Student: How does a nanobody hold on to a mostly helical surface where greasy side chains sit among acidic and basic ones?

Tutor: It has to cover the hydrophobic patches while leaving nearby charges either paired or in water. That is the problem on our target, a bacterial DUF86 domain-containing protein. All the structures and binding changes we discuss are a computer model's predictions, not measurements.

Student: Here are the sequences, each numbered straight through, without antibody numbering.

Target: MYNRKWKFRVDHILQSIQNIQDYTKSMTFNAFENDRKTVDAVVRNFLIIGEAVKFIPVNVQNRYKDIPWEVMRGMRNVLVHDYDRVKEEVLWETIQLEIQPLIPLLKKILDETDD

Starting nanobody: QVQLVESGGGSVQPGESLRLSCQASGRTSGIYRMAWYRQAPGKQRELVARILRTGDATYGDSAWGRFTISRDNTRNTVYLQMTSLNVEDTAVYYCNGEAPKEPYSADTYDYWGRGTQVTVSS

The two are predicted to dock like this:
């Protein structure tokens, strides 16, 4: 089965979401904000997610509009330019409220698309 | 445009309880953090409690063990349950809401209510 280069980017996004969930599993917010190593690891994975979105073709993004592609790119841009101003509260809310719903949407792309 | 309106302030005796409410209206969808601050005469404004959309709360030193912050995201309302009040709790209590200017931006809009007076006296 032939894969397109951009499908590897979707898989990278899924892997990075899984990493973030694994790193923060069973943590409280207080534990998370005081664990610099974990915060830095989460930031790295959000950067990977936002970078990967750049390499997904526009026609694919337009086909799967339920995925917030612009928001995912925006997160990476904030982290690159304003990293020391990133609030752990915003990261935490994103982890707890926003990344789990992306998993089934992203898996649908891998299941449906042609090369 | 977000408007914050506090209620529930008043005069009470030491040892009594009060519940403050703050109703947010307008473009509230971006408010990720809500908080209560207070300012006593001649003192700097200080954090009392803050709460995230997840329900995770943080308390200032003066509130620890006596006050409880809670949040109803569907009504865009935050509450402060204050118990075991003493004279040192006399202050104007301000509701605060914080929202990013852009998704995930470190730059935020800060919204403040006009405050509600709490007076604790014999």
């Amino acid at each position: 089965m032939y894969n397109r280069k951009w499908k590897f980017r979707v898989d990278h996004i899924l892997q990075s979401i899984q990493n973030i969930q694994d790193y923060t599993k069973s943590m409280t917010f207080n534990a998370f904000e005081n664990d610099r190593k974990t915060v830095d690891a989460v930031v790295r994975n959000f950067l990977i997610i936002g970078e990967a979105v750049k390499f997904i073709p526009v026609n694919v993004q337009n086909r799967y509009k339920d995925i917030p592609w612009e928001v995912m790119r925006g997160m990476r841009n904030v982290l690159v330019h304003d990293y020391d101003r990133v609030k752990e509260e915003v990261l935490w809310e994103t982890i707890q409220l926003e990344i789990q719903p992306l998993i089934p949407l992203l898996k649908k792309i891998l299941d449906e698309t042609d090369d | 445009q977000v408007q914050l309106v506090e209620s529930g302030g008043g005069s009470v005796q030491p040892g009594e309880s009060l519940r403050l409410s703050c109703q947010a209206s307008g473009r509230t969808s971006g408010i990720y953090r809500m908080a209560w601050y207070r300012q006593a005469p001649g003192k700097q404004r200080e954090l009392v409690a803050r709460i995230l959309r997840t329900g995770d709360a943080t308390y200032g030193d003066s509130a620890w063990g006596r006050f409880t912050i809670s949040r109803d995201n569907t009504r865009n309302t935050v509450y402060l349950q204050m118990t075991s009040l003493n004279v040192e709790d006399t202050a104007v209590y301000y509701c605060n809401g914080e929202a990013p200017k852009e998704p995930y931006s470190a730059d935020t809009y800060d919204y403040w209510g006009r405050g509600t007076q709490v007076t604790v006296s014999s």

Mutations are always in the nanobody, and each variant is compared with the baseline, the best design so far. What does Y32P+T58D+P103G do?

Tutor: The modelled interaction gets stronger, making this the baseline. In CDR1, Tyr32 hydrogen-bonds to the target's Lys87 and lies against Glu89, Val90 and Glu93, whereas Pro32 keeps only Val90. Asp58 in CDR2 has no lasting partner, and Gly103 in CDR3 only grazes the target. The nanobody's Tyr104, however, gains the target's Phe46 and a backbone hydrogen bond with Lys87. Perhaps flexible glycine lets CDR3 settle, but no mutation is tested alone.

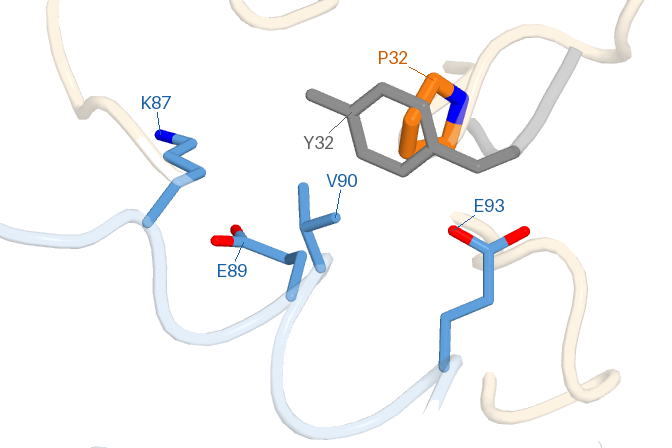
Y32P near the target's Lys87, Glu89, Val90 and Glu93, with the old side chain gray, the new one orange and target residues blue. Dashes in these pictures mark polar contacts in a single prediction; a bond that most other predictions lack is treated as absent in the text.

Student: And P32Y+L52I+P100L+G103P on top of that?

Tutor: It is predicted to boost binding and becomes the baseline. Positions 32 and 103 revert, with Tyr32 covering the target's Lys87, Glu89 and Val90. In CDR2, Ile52 adds the target's Glu93 to leucine's contacts with Phe29 and Glu89, while Leu100 in CDR3 meets Val90, as proline did. The nanobody's Arg53 also recovers a backbone hydrogen bond to the target's Glu93 and a salt bridge with its Glu98, which may contribute.

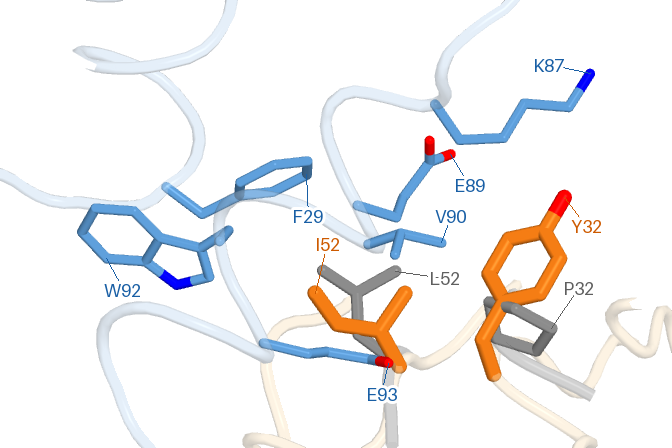
L52I and P32Y near the target's Phe29, Lys87, Glu89, Val90 and Glu93.

Student: What about R33P+R53Y+T54F+A106V?

Tutor: The modelled interaction gets far weaker, with no reliable pose. The baseline's Arg33 pairs with the target's Glu89, and Arg53 with its Glu93 and Glu98. Proline and tyrosine cannot supply that positive charge. Thr54 and Ala106, both against the target, also grow bulkier, so crowding is another possible cause.

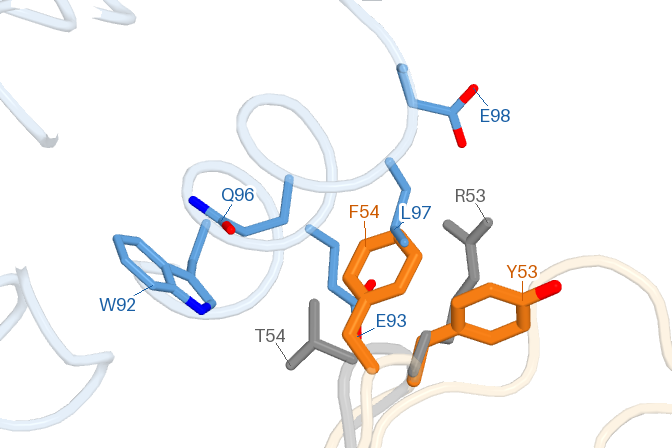
T54F and R53Y, overlaid on the baseline pose, near the target's Trp92, Glu93, Leu97 and Glu98.

Student: How does Y32F+R33I+L100F+S105D fare?

Tutor: Predicted binding diminishes sharply, and the model cannot place the nanobody with confidence. Isoleucine cannot make Arg33's salt bridge to the target's Glu89. The variant also alters both residues resting on the target's Val90 and adds a charge near Val78, so the blame cannot be assigned.

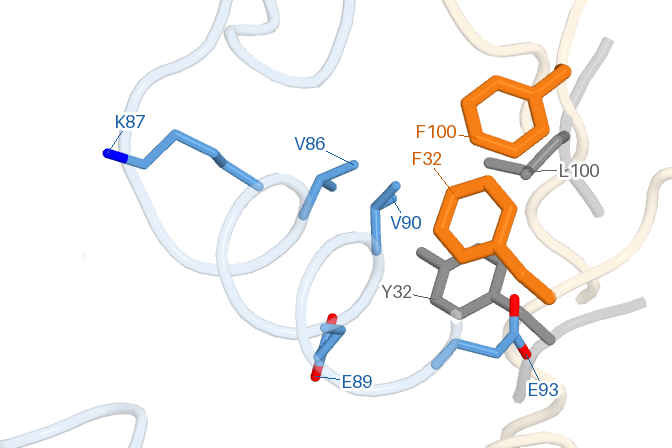
Y32F and L100F near the target's Val86, Lys87, Glu89 and Val90.

Student: Next is E98P+Y109E, both in CDR3.

Tutor: This is predicted to boost binding, and both are carried forward. The nanobody's Glu98 only brushed the target's Lys87, and neither new residue makes a stable contact. Yet the pose shifts: Tyr32 trades the target's Lys87 and Glu89 for Val86, and Arg50 in CDR2 comes against the target's Arg85, despite their like charges. The contacts don't explain the gain, though an effect on loop shape is plausible.

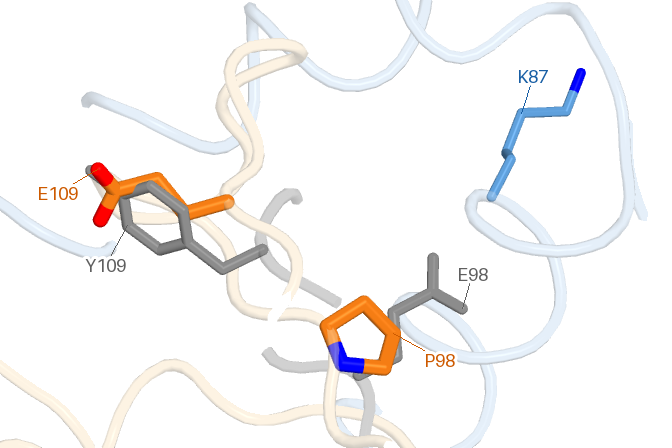
E98P and Y109E, shown with the target's Lys87.

Student: What happens with R53N+A106N?

Tutor: The modelled interaction becomes much weaker, and no dependable pose emerges. Asparagine is too short and neutral to copy Arg53, which lies along the target's Leu97 and pairs with its Glu93 and Glu98. Position 106 also turns polar where alanine touches the target's Val80. Either could hurt.

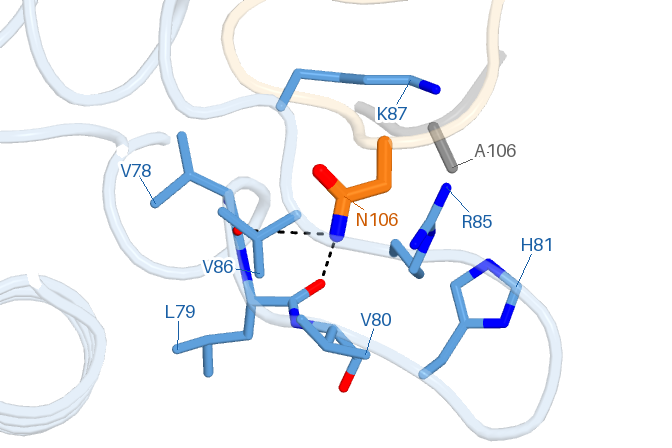
A106N near the target's Val78, Val80, His81 and Arg85.

Student: And Y32E+R50T?

Tutor: It is predicted to diminish binding greatly, leaving the pose uncertain. Tyr32 covers the target's Val86 and Val90, and glutamate would put a negative charge on that greasy patch, near the target's own acids. Threonine removes Arg50's potential repulsion with the target's Arg85, but probably its packing there too.

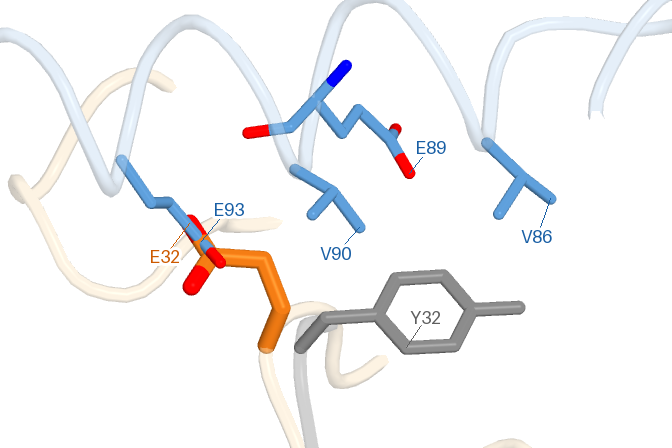
Y32E, overlaid on the baseline pose, near the target's Val86, Glu89, Val90 and Glu93.

Student: Does I52V+R53F change much?

Tutor: Yes, the modelled interaction is far weaker, without a convincing arrangement. Valine offers less surface than Ile52 to the target's Phe29, Glu89 and Glu93. Phenylalanine might cover the target's Leu97, but cannot form Arg53's salt bridges, which I suspect is the greater loss.

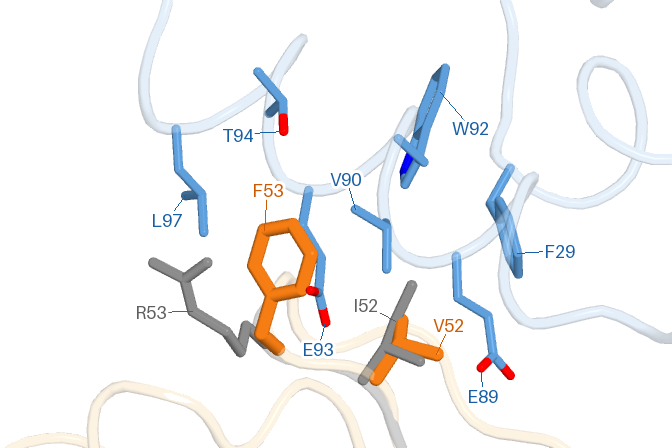
R53F and I52V, overlaid on the baseline pose, near the target's Phe29, Glu89, Glu93 and Leu97.

Student: What of L100Y+S105N?

Tutor: Expected binding falls steeply, and the model finds no trustworthy pose. Leu100 rests on the target's Val90, and Ser105 has a backbone hydrogen bond with its His81. Both replacements are larger and may not fit this stretch of CDR3.

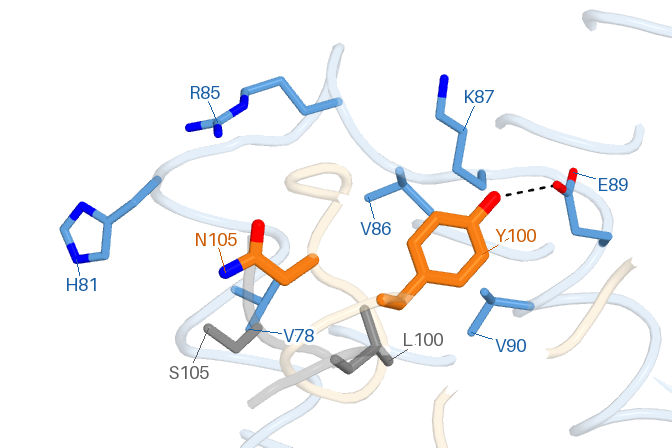
L100Y and S105N near the target's Val78, His81, Val86 and Val90.

Student: How about R50Q+R53Q+Y104S+S105L?

Tutor: The modelled interaction weakens drastically, and the placement becomes unreliable. In the baseline, Tyr104 nestles among the target's Phe46, Val71, Gly74, Met75, Val90 and Thr94, with a hydrogen bond to Thr94 and a backbone one to His81. Serine cannot fill that space. Arg53's charge goes too, so there are several suspects.

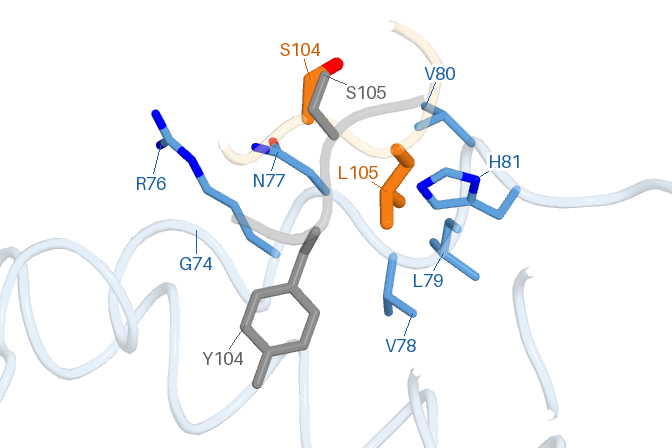
Y104S and S105L, overlaid on the baseline pose, near the target's Gly74, Asn77, Val78 and His81.

Student: Then Y32F+Y104F, removing just the hydroxyls?

Tutor: That is predicted to diminish binding. The pose shifts, and Phe104 keeps only the target's Met75 and Val90, without tyrosine's hydrogen bonds. Phe32 moves from the target's Val86 to Lys87 and Glu89 while keeping Val90. The target's Arg85 exchanges a salt bridge with the nanobody's Asp58 for one with Asp107. The hydroxyl at 104 may help seat the ring, though position 32 changes too.

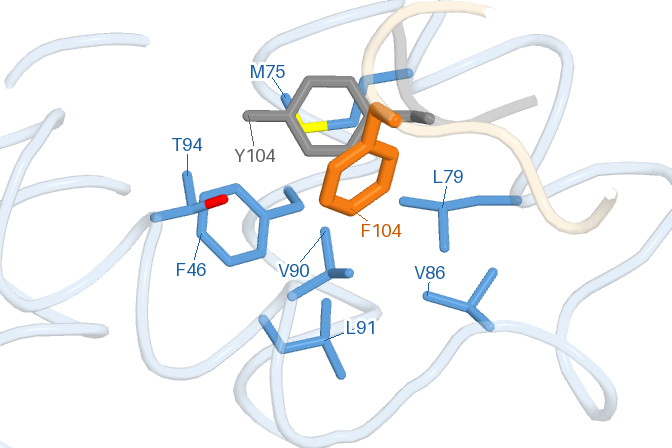
Y104F near the target's Phe46, Met75, Val90 and Thr94.

Student: What does R53K+D58S+S105R do?

Tutor: The modelled interaction gets much weaker. Lys53 keeps its packing and backbone hydrogen bond with the target's Glu93, but loses Leu97 and the salt bridges. Charge alone seems a poor substitute for arginine's broad guanidinium group. Ser58 also gives up the salt bridge to the target's Arg85, and Arg105 touches Asn77 instead of bonding to His81, so lysine may be only part of the cause.

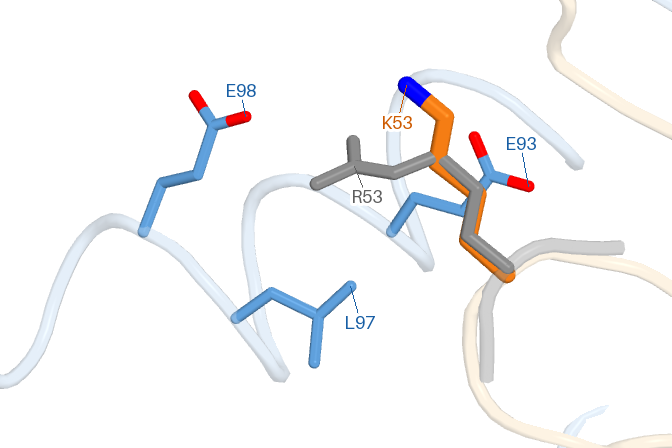
R53K near the target's Glu93, Leu97 and Glu98.

Student: And Y32G+D56T+Y104F+S105R?

Tutor: Predicted binding drops heavily, with no well-defined complex. Glycine leaves no side chain to cover the target's Val86 and Val90. In CDR2, Asp56 touches the target's Phe29 and hydrogen-bonds to Trp92, which threonine may not reproduce. The CDR3 mutations put the bonds to the target's Thr94 and His81 at risk as well.

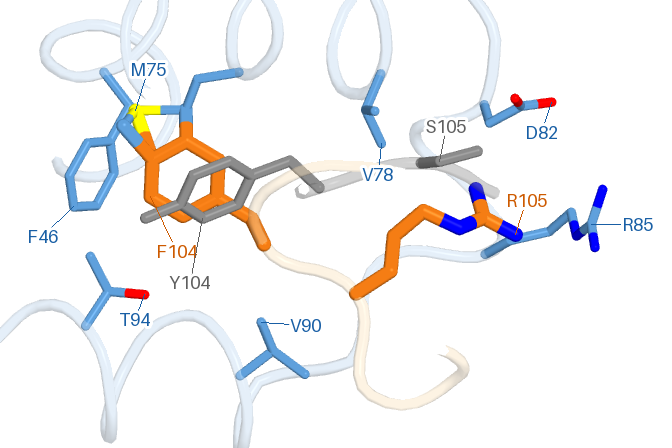
Y104F and S105R near the target's Phe46, Met75, Val78 and Thr94.

Student: What about I52L+D58T, restoring the starting residues?

Tutor: The modelled interaction gets weaker. Leu52 touches the target's Phe29, Glu89 and Glu93, just as isoleucine does, but Thr58 loses the salt bridge to Arg85. The nanobody's Arg50 also leaves Arg85 to pair with Glu89. I infer that Asp58 matters in this pose, perhaps by offsetting the neighbouring positive charges.

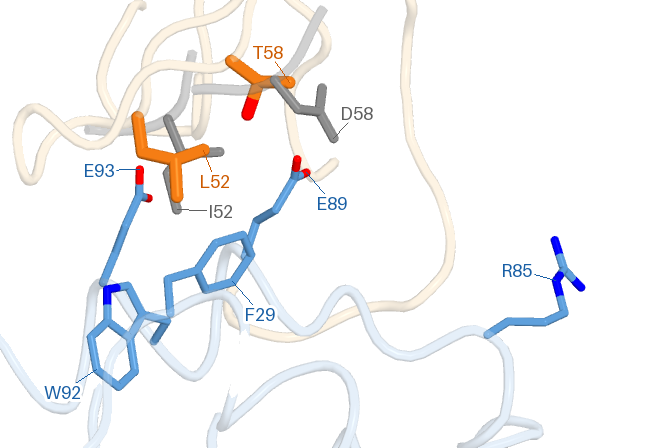
I52L and D58T near the target's Phe29, Arg85, Glu89 and Glu93.

Student: How does R33S+I52P+T54I+Y104N come out?

Tutor: It is predicted to diminish binding severely, and no pose is credible. Serine cannot replace Arg33's salt bridge to the target's Glu89, nor asparagine the broad hydrophobic contact of Tyr104. Proline and isoleucine might also distort CDR2, where Thr54 fits against the target's Trp92, Glu93, Gln96 and Leu97.

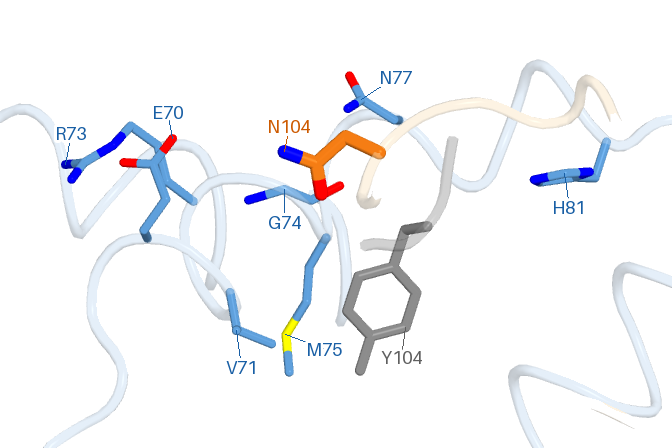
Y104N, overlaid on the baseline pose, near the target's Val71, Gly74, Met75 and His81.

Student: And R50A+Y104Q?

Tutor: The modelled interaction is much weaker, with the docking left unresolved. Glutamine can hydrogen-bond, but has no ring to lay against the target's Phe46, Val71 and Met75. Alanine removes Arg50's like charge beside the target's Arg85, yet any relief is evidently not enough.

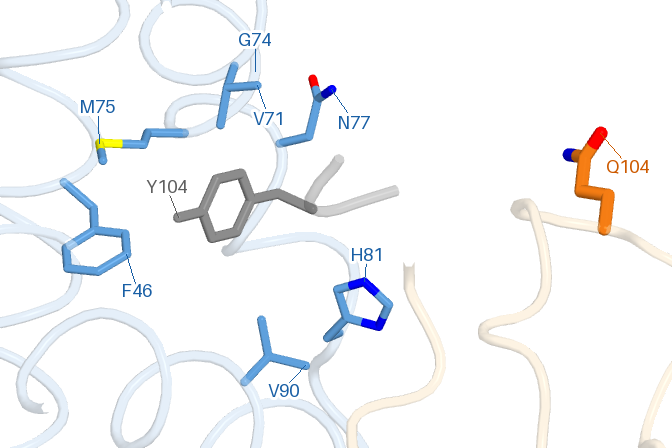
Y104Q, overlaid on the baseline pose, near the target's Phe46, Val71, Met75 and Val90.

Student: What happens with D58A+Y104F?

Tutor: This pair is predicted to diminish binding. In a shifted pose, Phe104 still packs widely, against the target's Met75, Val78, Leu79, Val90, Leu91 and Thr94, but lacks tyrosine's hydrogen bonds. Ala58 loses the salt bridge to the target's Arg85. The new packing apparently cannot make up for the lost polar contacts.

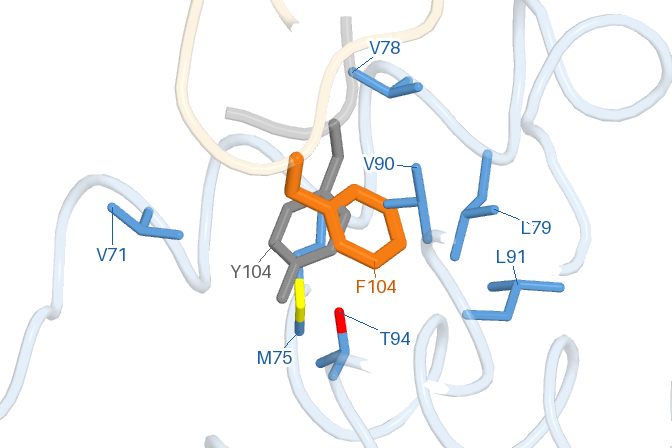
Y104F near the target's Met75, Val78, Leu79, Val90, Leu91 and Thr94.

Student: How about R50Q+I52Y+P103R+A106W?

Tutor: The modelled interaction gets far weaker, and the model settles on no clear pose. Ile52, Pro103 and Ala106 are compact residues against the target's Phe29, Val71 and Val80, respectively. Their bulky replacements may crowd the interface, while Arg50's contact with the target's Arg85 is also at stake.

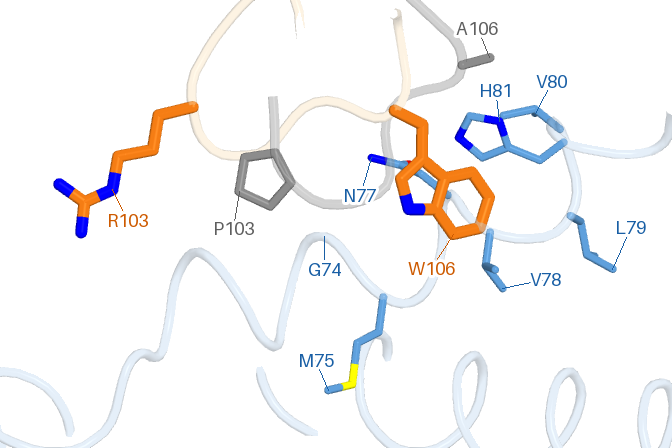
A106W and P103R, overlaid on the baseline pose, near the target's Gly74, Met75, Val78 and Val80.

Student: And Y32R+S105A?

Tutor: Expected binding diminishes greatly, again without a reliable pose. Arginine brings a charge where Tyr32 covers the target's Val86 and Val90, probably a poor match, as glutamate seemed to be. Alanine could in principle keep Ser105's backbone bond to the target's His81, but its effect cannot be separated out.

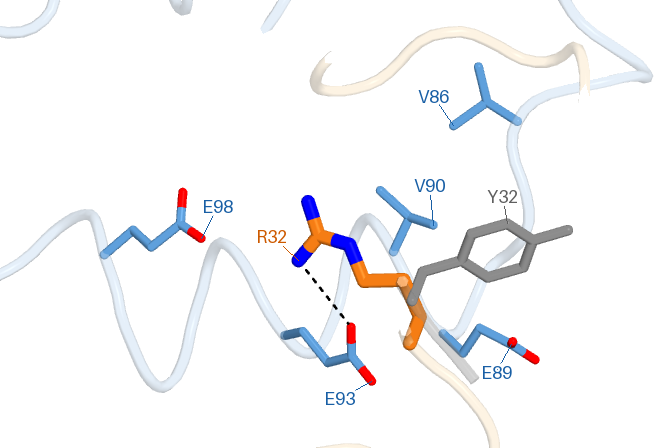
Y32R near the target's Val86, Glu89, Val90 and Glu93.

Student: Which design is best overall?

Tutor: The one carrying L52I+T58D+E98P+P100L+Y109E. Its modelled interaction is far stronger than the starting nanobody's, although the predicted interface is only moderately certain.

Final nanobody: QVQLVESGGGSVQPGESLRLSCQASGRTSGIYRMAWYRQAPGKQRELVARIIRTGDADYGDSAWGRFTISRDNTRNTVYLQMTSLNVEDTAVYYCNGPALKEPYSADTEDYWGRGTQVTVSS

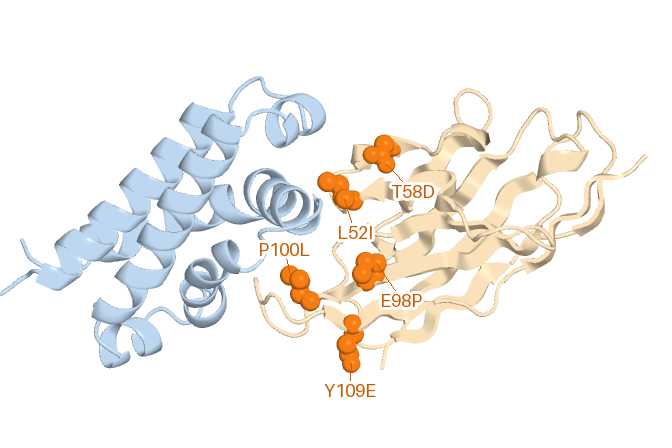
The whole final complex, with the target pale blue, the nanobody pale orange and side chains that differ from the start as orange spheres.

Student: So what does this target want from a binder?

Tutor: The predictions favor hydrophobic cover with well-placed charges around it, though every variant combines mutations, so individual roles are inferred. On the nanobody, they favor tyrosine at 104, filling the target's hydrophobic patch around Met75 and hydrogen-bonding to Thr94. Arg53 suits the target's Glu93 and Glu98, Arg33 its Glu89, and Asp58 its Arg85.

Uncharged residues such as the nanobody's Tyr32 and Leu100 cover the target's Val90, while Ile52, Thr54 and Asp56 fit the area around its Phe29 and Trp92. The predictions argue against charge at nanobody position 32, replacing Arg33, Arg50, Arg53 or Tyr104, removing the acid at 58, and adding bulk at 105 or 106.